Mutating an antibody Fv against an Enterococcus fibronectin type-III domain-containing protein

The target was a fibronectin type-III domain-containing protein from Enterococcus, or one domain of it (residues written without a prefix): MAPDAPSIEVTAGDGKVSYKLTDPSGASDITGYKILYRTGSAIFTEKEVTTKTGDISGLTNGSEYEFKAQTKNEIGYGKESAIVKITPTPA

The starting Fv (heavy chain H: and light chain L:, each numbered sequentially) was: VH: QVQLQQPGAEVVKPGASVRLSCKASGYTFTDHYMNWVKQRPGQGLEWIGNIDPISDETNHNEKFKSKATLTADTSSSTAYMQLSSLTSDDSAVYYCARYSFETNSFDYWGQGTTLTVSS VL: DVQMTQSPASLSVSVGETVTITCRASENVNNRLAWYQQKQGKSPQLLVYAASTLAAGVPSRFSGSGSGTQYSLKINSLQSEDFGSYYCQHNYVYPVTFGSGTKLEIK

Co-folded model of the target and the binder:
């Protein structure tokens, strides 16, 4: 059975966003995560990560981004988190 | 080994419907959107739409929204495209193609089904 | 919809030559640009993604470049197996669209 949705928190940085993931309640055997992000009406960019904290770089300051995430286990990726919005800003 | 298996050919009459299949193997079917692409003889590639097999969410090129219905059967790892009200303009090769989140592009394609709509 | 204008429509060239195929998007596609090769009677195969990154197993004589609205595929020292059709594709916004294709023929 694929996992339930994680939660994701984001913090704006200069040309980047720092993320923090929290595993869904009762999750076991998690093998990874996917971060999905976009600005405007673009198709989401997807990035696999193995750690619950990290940075997404190469973003445009002043543009509002949408972020969401999924957890992965042996079955595959599960439900998507809610979207959180953030705007990277110059230091 | 990632494989997308499609029947080689279908012959149908105008006005009918047809359901084309794309059986996936060698990867987790529900992790990847499945895309459908049309190519008429001697012509380029047209994106028809895609489906997320886990949620059944679809996106369509508006040109094909009333023509094509996309579905997926997770128990058989098979994506389907039903084409309705067939005309000669629907005669083409139809490809399924897997979306790769690593490349954000179509990394594996089926061999294509040649659909002929003929009286 | 983003329109992809690909040129030239066809090329007749010799083995060993260098060719460049261009693709112009009607809007910025933010490097969400792929190139596919399609040999006669076969399905397309991914060559380049993210504008400039070669897919696994693709020879280094292929290179992609560009940004914004203008992109190129370059083939250095053309080999006999490189003849076929080439398509650019953006995957930035729906609908996903392809260029009209470039047919590369032996001279």
């Amino acid at each position: 059975m694929a996992p339930d949705a994680p939660s994701i928190e984001v913090t704006a940085g200069d040309g980047k966003v720092s993320y923090k993931l929290t595993d869904p309640s009762g999750a076991s055997d998690i093998t990874g995560y996917k971060i999905l992000y976009r600005t405007g009406s673009a198709i989401f960019t997807e990035k696999e990560v193995t750690t619950k904290t990290g940075d997404i770089s190469g973003l445009t300051n002043g543009s509002e981004y949408e972020f969401k995430a999924q957890t992965k286990n042996e079955i595959g990726y599960g439900k998507e988190s809610a979207i959180v919005k953030i705007t990277p800003t110059p230091a | 080994q990632v494989q997308l298996q499609q029947p080689g050919a279908e012959v149908v009459k105008p006005g009918a419907s047809v359901r084309l299949s794309c059986k996936a193997s060698g990867y987790t079917f529900t992790d990847h959107y499945m895309n459908w692409v049309k190519q008429r003889p001697g012509q380029g590639l047209e994106w028809i739409g895609n489906i997320d097999p886990i949620s059944d969410e679809t996106n369509h090129n508006e040109k094909f929204k009333s023509k094509a219905t996309l579905t997926a059967d997770t128990s058989s790892s098979t994506a389907y495209m039903q084409l309705s009200s067939l005309t000669s303009d629907d005669s083409a090769v139809y490809y399924c193609a897997r979306y790769s989140f690593e490349t954000n592009s179509f990394d594996y394609w089926g061999q294509g089904t040649t659909l002929t709509v003929s009286s | 919809d983003v329109q992809m204008t690909q040129s030239p429509a066809s090329l007749s060239v010799s083995v060993g030559e260098t060719v460049t195929i261009t693709c112009r998007a009607s809007e910025n596609v933010n490097n969400r640009l792929a190139w596919y090769q399609q040999k006669q009677g076969k399905s397309p195969q991914l060559l380049v993604y993210a504008a400039s990154t070669l897919a696994a197993g693709v020879p280094s004589r292929f290179s992609g470049s560009g940004s914004g609205t203008q992109y190129s595929l370059k083939i250095n020292s053309l080999q006999s197996e490189d003849f076929g059709s080439y398509y650019c594709q953006h995957n930035y916004v729906y609908p996903v669209t392809f260029g009209s294709g470039t047919k590369l023929e032996i001279k």

Every structure and binding outcome described here was computed, not measured.

1. The first design changed H:Asp31 to Gln and H:Phe101 to Tyr. The aspartate had rested against target Tyr77 and hydrogen-bonded to its backbone, while the phenylalanine had lain across Lys34, Glu46 and Glu48. Predicted binding was greatly diminished, and the starting design remained the running best. The variant could not be placed reliably on the target, and neither mutation could be blamed separately.

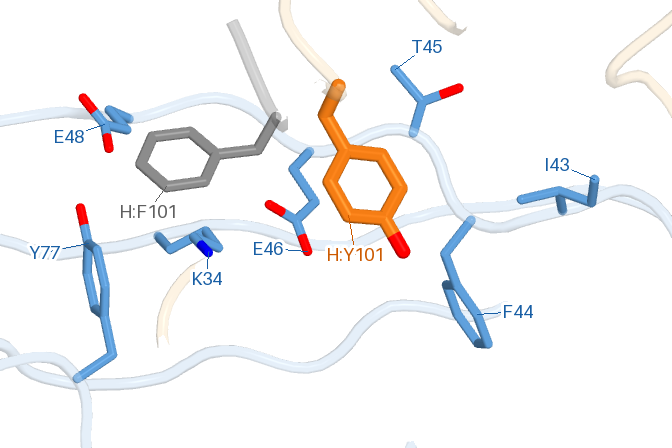
H:Phe101 to Tyr, with the old side chain gray, the new one orange, and target residues including Lys34, Glu46 and Glu48 blue. Dashes in these pictures mark polar contacts in a single prediction; the text follows the consensus of the predictions, so the two can differ.

2. This design changed H:Thr30 to Ile and L:Asn91 to Ile. The threonine had made no consistent contact, and the asparagine had only grazed Ile43. In predicted binding the variant was improved, and both mutations were carried forward. H:Ile30 now packed against Ile75 and Gly76, L:Ile91 still only grazed Ile43, and L:Arg32 gained packing against Ile43. The new nonpolar contact at H:30 plausibly helped, although either mutation could have contributed.

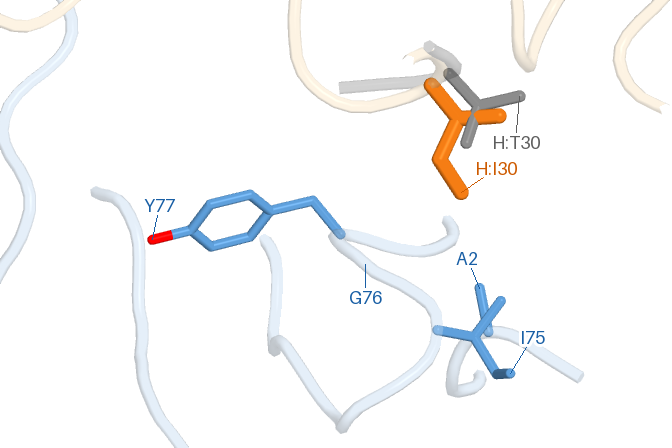
H:Thr30 to Ile, with target Ala2, Ile75, Gly76 and Tyr77.

3. The next mutation was L:Arg32 to Ile. The arginine had leaned on Ile43 and hydrogen-bonded both to its backbone and to Thr45. This was a far weaker predicted binder than the running best and was discarded. L:Ile32 made no lasting contact, and the Fv sat differently on the target. An isoleucine side chain cannot donate hydrogen bonds, so the mutation probably removed an anchor that oriented the light chain.

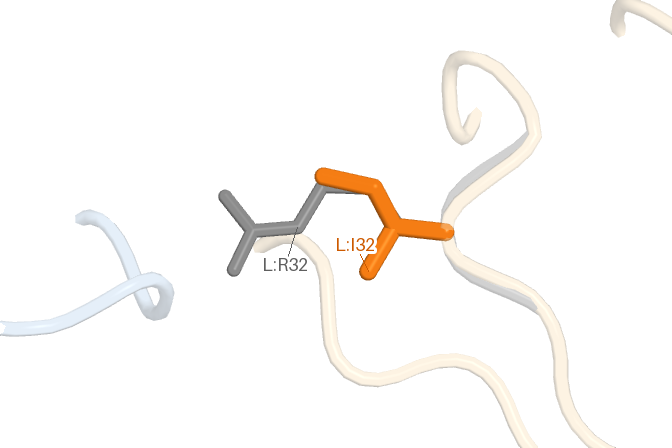
L:Arg32 to Ile, with the two binders superimposed and no target residues drawn.

4. This design combined L:Tyr92 to Lys with L:Tyr94 to Trp. L:Tyr92 had covered Ala42 and shared a backbone-to-backbone hydrogen bond with Ile43, while L:Tyr94 had pressed against Ile43. The computed effect on binding was strongly unfavorable, and neither mutation was kept. No dependable complex emerged. A charge beside this nonpolar loop, or a bulkier ring against it, may have spoiled the fit.

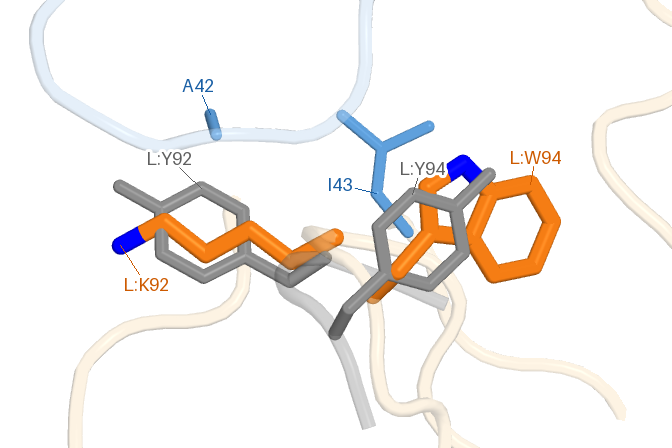
L:Tyr92 to Lys and L:Tyr94 to Trp, overlaid on the earlier complex beside target Ala42 and Ile43.

5. Next came H:Asp31 to Leu and L:Tyr92 to Arg. In the running best, the aspartate had formed a salt bridge with Lys72, touched Gly76 and Tyr77, and hydrogen-bonded to the Tyr77 backbone. The tyrosine had held Ala42 and Ile43. Modelled binding worsened sharply, and the pair was dropped. The Fv's position was too uncertain to give contacts, but leucine's inability to make the aspartate's polar bonds was one possible cause.

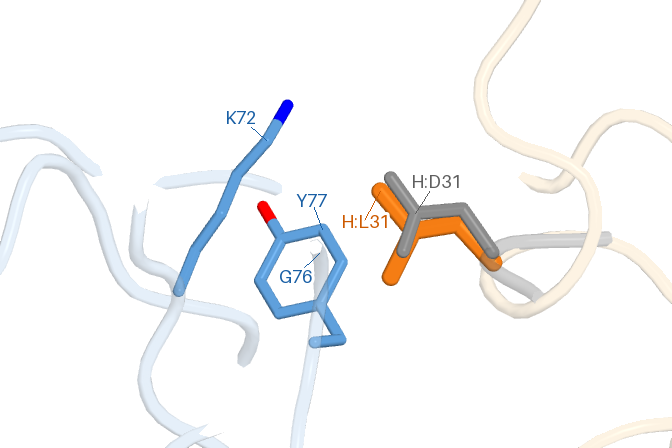
H:Asp31 to Leu, overlaid on the earlier complex beside target Lys72, Gly76 and Tyr77.

6. Here L:Ile91 to Leu and L:Tyr94 to Thr were examined. Both old residues had met Ile43, the isoleucine only lightly. Predicted binding was much diminished, so the running best stood. No clear binding arrangement was found. Threonine may have been too short to replace the ring against Ile43, though its effect was not separated from the leucine's.

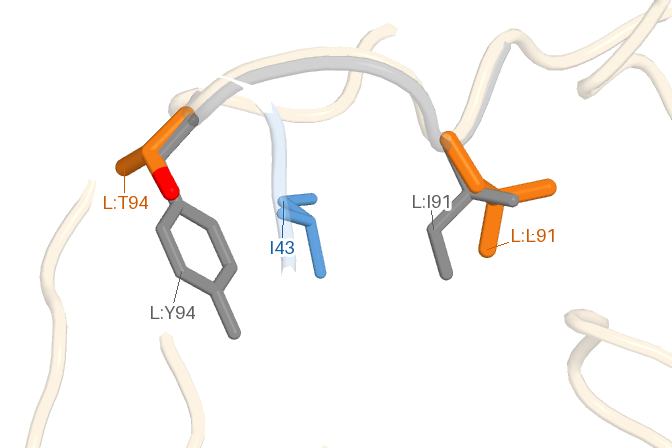
L:Tyr94 to Thr and L:Ile91 to Leu, overlaid on the earlier complex beside target Ile43.

7. The single mutation H:Asn104 to Ser altered a CDR-H3 residue that had no regular contact with the target. The variant's computed binding was improved, and it became the running best. The serine made no regular contact either, so the contacts did not explain the gain.

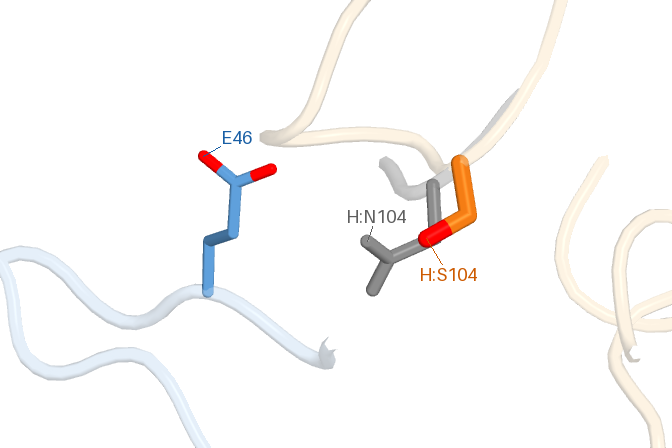
H:Asn104 to Ser, with target Glu46.

8. This design changed H:Asp31 to Tyr and H:Phe101 to Ile. The aspartate had touched Tyr77 and bonded to its backbone, and the phenylalanine had spanned Lys34, Glu46 and Glu48. The binder was predicted to be far weaker than the running best and was set aside. Its placement was unreliable. Losing the carboxylate, the flat ring over the target's strands, or both could have been responsible.

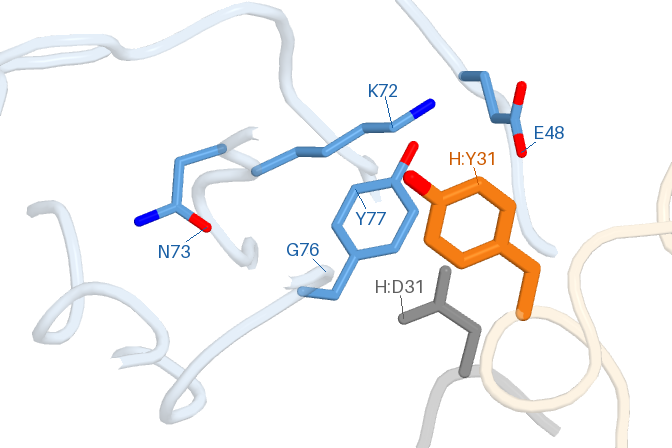
H:Asp31 to Tyr, with target residues including Lys72, Gly76 and Tyr77.

9. H:Asp31 to Tyr was then paired with H:Phe101 to Asn, again replacing the residues that met Tyr77 and the Lys34, Glu46 and Glu48 patch. The expected effect on binding was highly unfavorable, and the pair was not retained. H:Tyr31 lay against Lys72, Gly76 and Tyr77 but lacked the backbone hydrogen bond. H:Asn101 touched and hydrogen-bonded to Glu46 alone. Elsewhere, L:Val93 gained contact with Ala42, and H:Ile30 lost Ile75. The new contacts apparently did not make up for those lost.

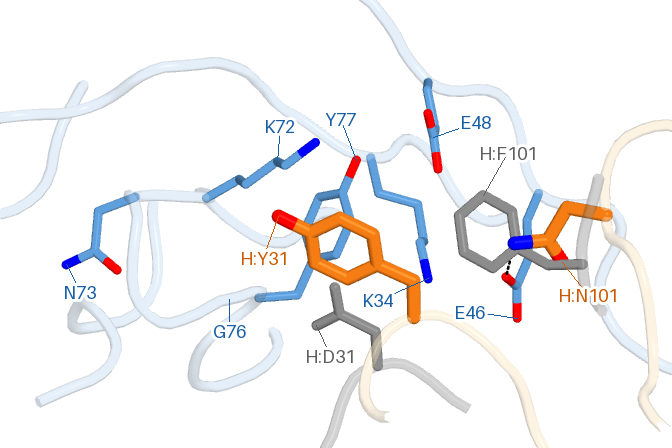
H:Asp31 to Tyr and H:Phe101 to Asn, with target residues including Glu46, Lys72, Gly76 and Tyr77.

10. The mutation H:Phe101 to Arg, made alone, replaced the ring lying over Lys34, Glu46 and Glu48. Predicted binding worsened greatly, and the phenylalanine stayed. The arginine touched both glutamates and formed a salt bridge with Glu48, but no longer met Lys34. Exposed salt bridges often yield little net energy, and Lys34 may have repelled the new charge. Covering all three residues seemed to matter more than pairing with one.

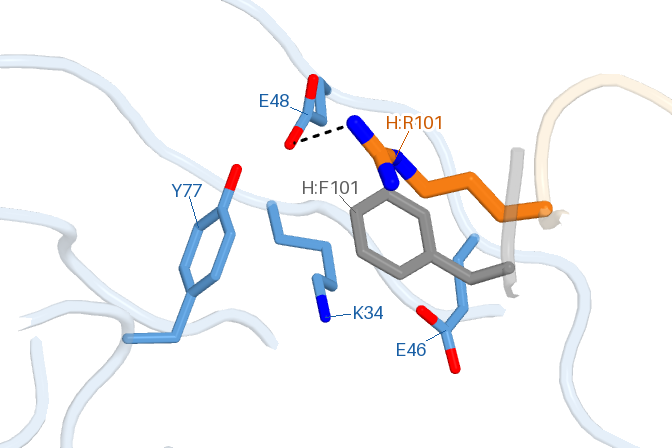
H:Phe101 to Arg, with target Lys34, Glu46, Glu48 and Tyr77.

11. Here L:Tyr94 to Phe was examined, which removed only the hydroxyl from a ring resting on Ile43. Computed binding was severely diminished, and the tyrosine was kept. No trustworthy complex was obtained. The hydroxyl appeared important, but it had shown no hydrogen bond to the target, so the contacts left the reason open.

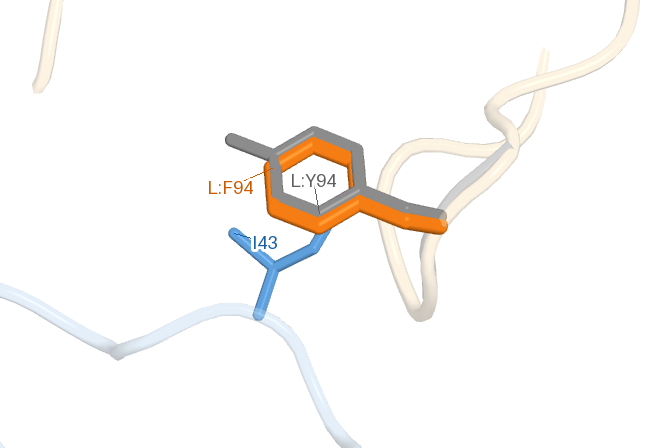
L:Tyr94 to Phe, with target Ile43.

12. This design changed H:Ile54 to Gln and H:Phe101 to Tyr. The isoleucine, in CDR-H2, had just brushed Ala2 and Tyr77, and the phenylalanine had covered Lys34, Glu46 and Glu48. In modelled binding the variant was improved, and both mutations joined the running best. H:Gln54 settled against Gly78, while H:Tyr101 kept all three contacts and added a hydrogen bond to Glu48. Either could have supplied the gain. The result also cast suspicion on H:Gln31 in design 1, although the surrounding sequence differed.

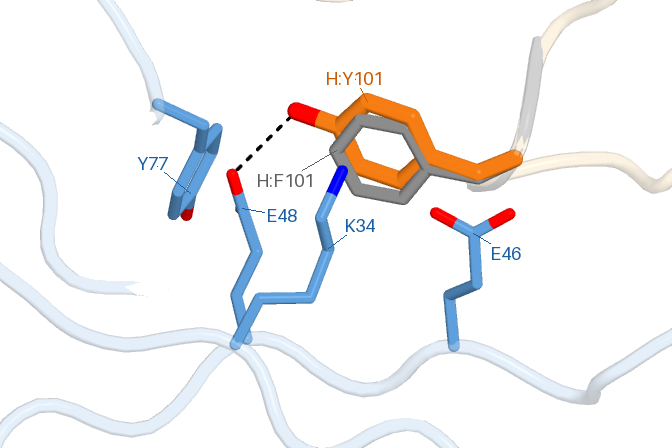
H:Phe101 to Tyr, with target Lys34, Glu46, Glu48 and Tyr77.

13. The reversion H:Ile30 to Thr was combined with H:Tyr99 to Val. The isoleucine had sat against Ile75 and Gly76, and the tyrosine had skimmed Glu46. This was a much weaker predicted binder than the running best and was not pursued. Neither new residue held a contact, and H:Gln54 traded its Gly78 packing for a hydrogen bond to the Tyr77 backbone. Lost packing at H:30 probably contributed, and removing a large ring may also have unsettled CDR-H3.

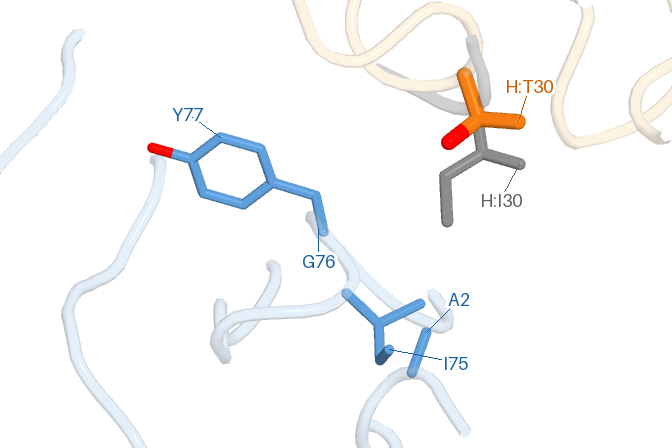
H:Ile30 to Thr, with target Ala2, Ile75, Gly76 and Tyr77.

14. Another reversion, L:Ile91 to Asn, accompanied L:Tyr92 to Lys. The isoleucine had scarcely reached Ile43, whereas the tyrosine had covered Ala42 and made the backbone bond to Ile43. The predicted effect on binding was strongly unfavorable, and both were dropped. The binding geometry was uncertain, as in design 4, making their shared L:Lys92 a likely but unproven cause.

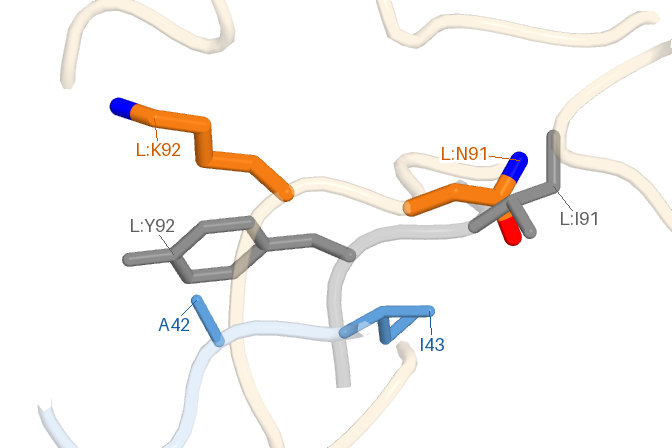
L:Tyr92 to Lys and L:Ile91 to Asn, with target Ala42 and Ile43.

15. Next were H:Gln54 to Glu and L:Tyr92 to Phe. The glutamine had contacted Gly78, and the tyrosine Ala42 and Ile43. Expected binding worsened steeply, leaving the running best unchanged. No reliable contacts could be assigned. With H:Asp52 already near target Glu80, another negative charge may have added repulsion, but the missing tyrosine hydroxyl could also have mattered.

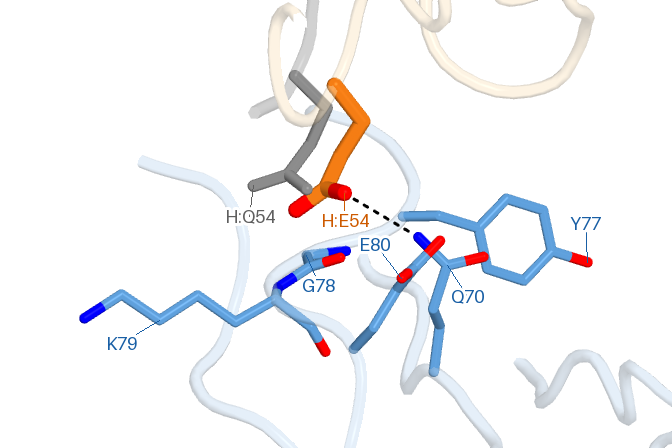
H:Gln54 to Glu, with target residues including Gly78, Lys79 and Glu80.

16. Here H:Gln54 to Ser and L:Tyr92 to Ala were examined, shortening the side chains that had met Gly78 and Ala42, respectively. Predicted binding was greatly diminished, and neither was adopted. The Fv found no well-defined position. Alanine could in principle keep the backbone bond to Ile43, so lost side-chain packing at one or both sites was a plausible explanation.

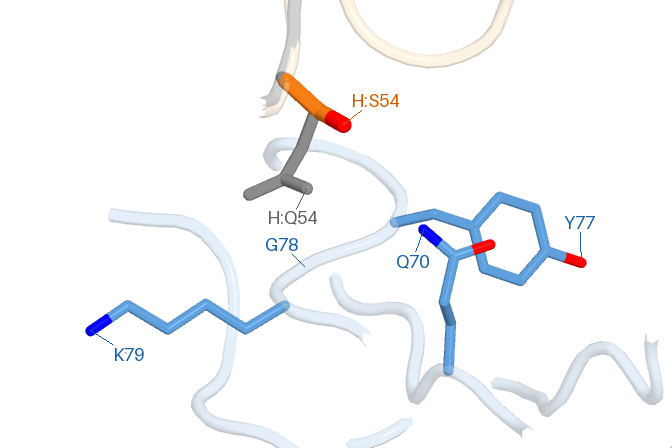
H:Gln54 to Ser, overlaid on the earlier complex beside target Gln70, Tyr77, Gly78 and Lys79.

17. The single mutation H:Ile30 to Asp replaced the side chain lying against Ile75 and Gly76. The variant's computed binding was impaired, and the isoleucine was retained. The aspartate made no persistent contact, and H:Gln54 lost its packing against Gly78. Since threonine had also failed to engage this patch, the position seemed to suit a larger, nonpolar side chain.

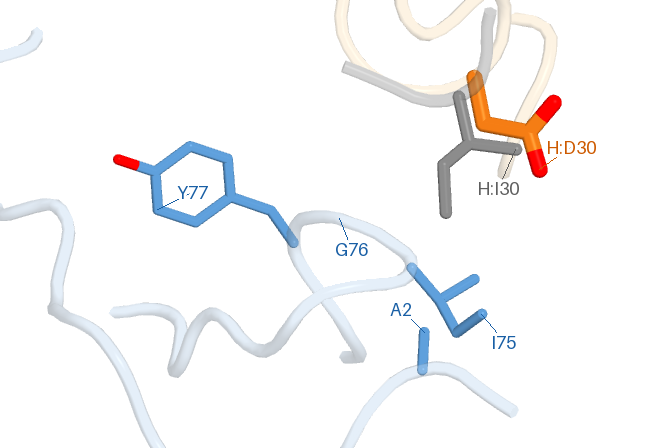
H:Ile30 to Asp, with target Ala2, Ile75, Gly76 and Tyr77.

Design 12 was the best overall, with a confidently modelled interface and far better predicted binding than the start. It carried H:Thr30 to Ile, H:Ile54 to Gln, H:Phe101 to Tyr, H:Asn104 to Ser and L:Asn91 to Ile.

Its sequence was: VH: QVQLQQPGAEVVKPGASVRLSCKASGYTFIDHYMNWVKQRPGQGLEWIGNIDPQSDETNHNEKFKSKATLTADTSSSTAYMQLSSLTSDDSAVYYCARYSYETSSFDYWGQGTTLTVSS VL: DVQMTQSPASLSVSVGETVTITCRASENVNNRLAWYQQKQGKSPQLLVYAASTLAAGVPSRFSGSGSGTQYSLKINSLQSEDFGSYYCQHIYVYPVTFGSGTKLEIK

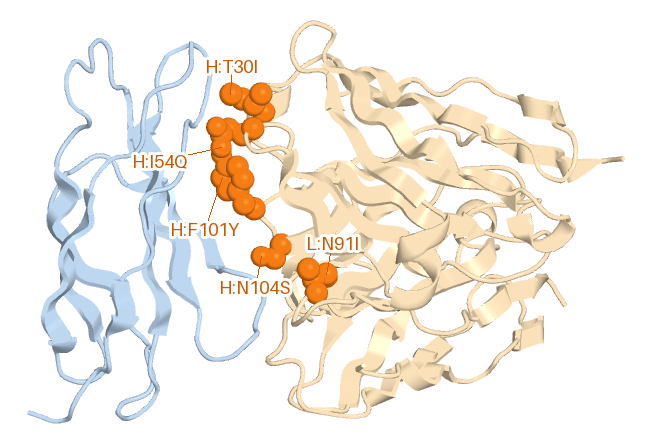
The whole final complex, with the target pale blue, the binder pale orange, and side chains that differ from the start as orange spheres.

The predictions favored a binder that engaged three parts of this target. Along the loop from Ile75 to Gly78, they favored a nonpolar isoleucine at H:30, aspartate at H:31 to bond with the Tyr77 backbone, and neutral glutamine at H:54. Over the strand residues Lys34, Glu46 and Glu48, they favored an aromatic ring at H:101, where tyrosine also offered a hydrogen bond. At the loop bearing Ala42 and Ile43, they favored the hydrogen-bonding L:Arg32 and tyrosines at L:92 and L:94. Serine was preferred to asparagine at H:104, without a direct contact to explain it.

Single mutations argued against aspartate at H:30, arginine at H:101, isoleucine at L:32 and even phenylalanine at L:94. Replacing H:Asp31, H:Gln54 or L:Tyr92 was also disfavored, though these were only ever changed alongside another residue. Overall, the predictions favored preserving the central rings and the hydrogen bonds to the target's backbone while adding uncharged contacts around them.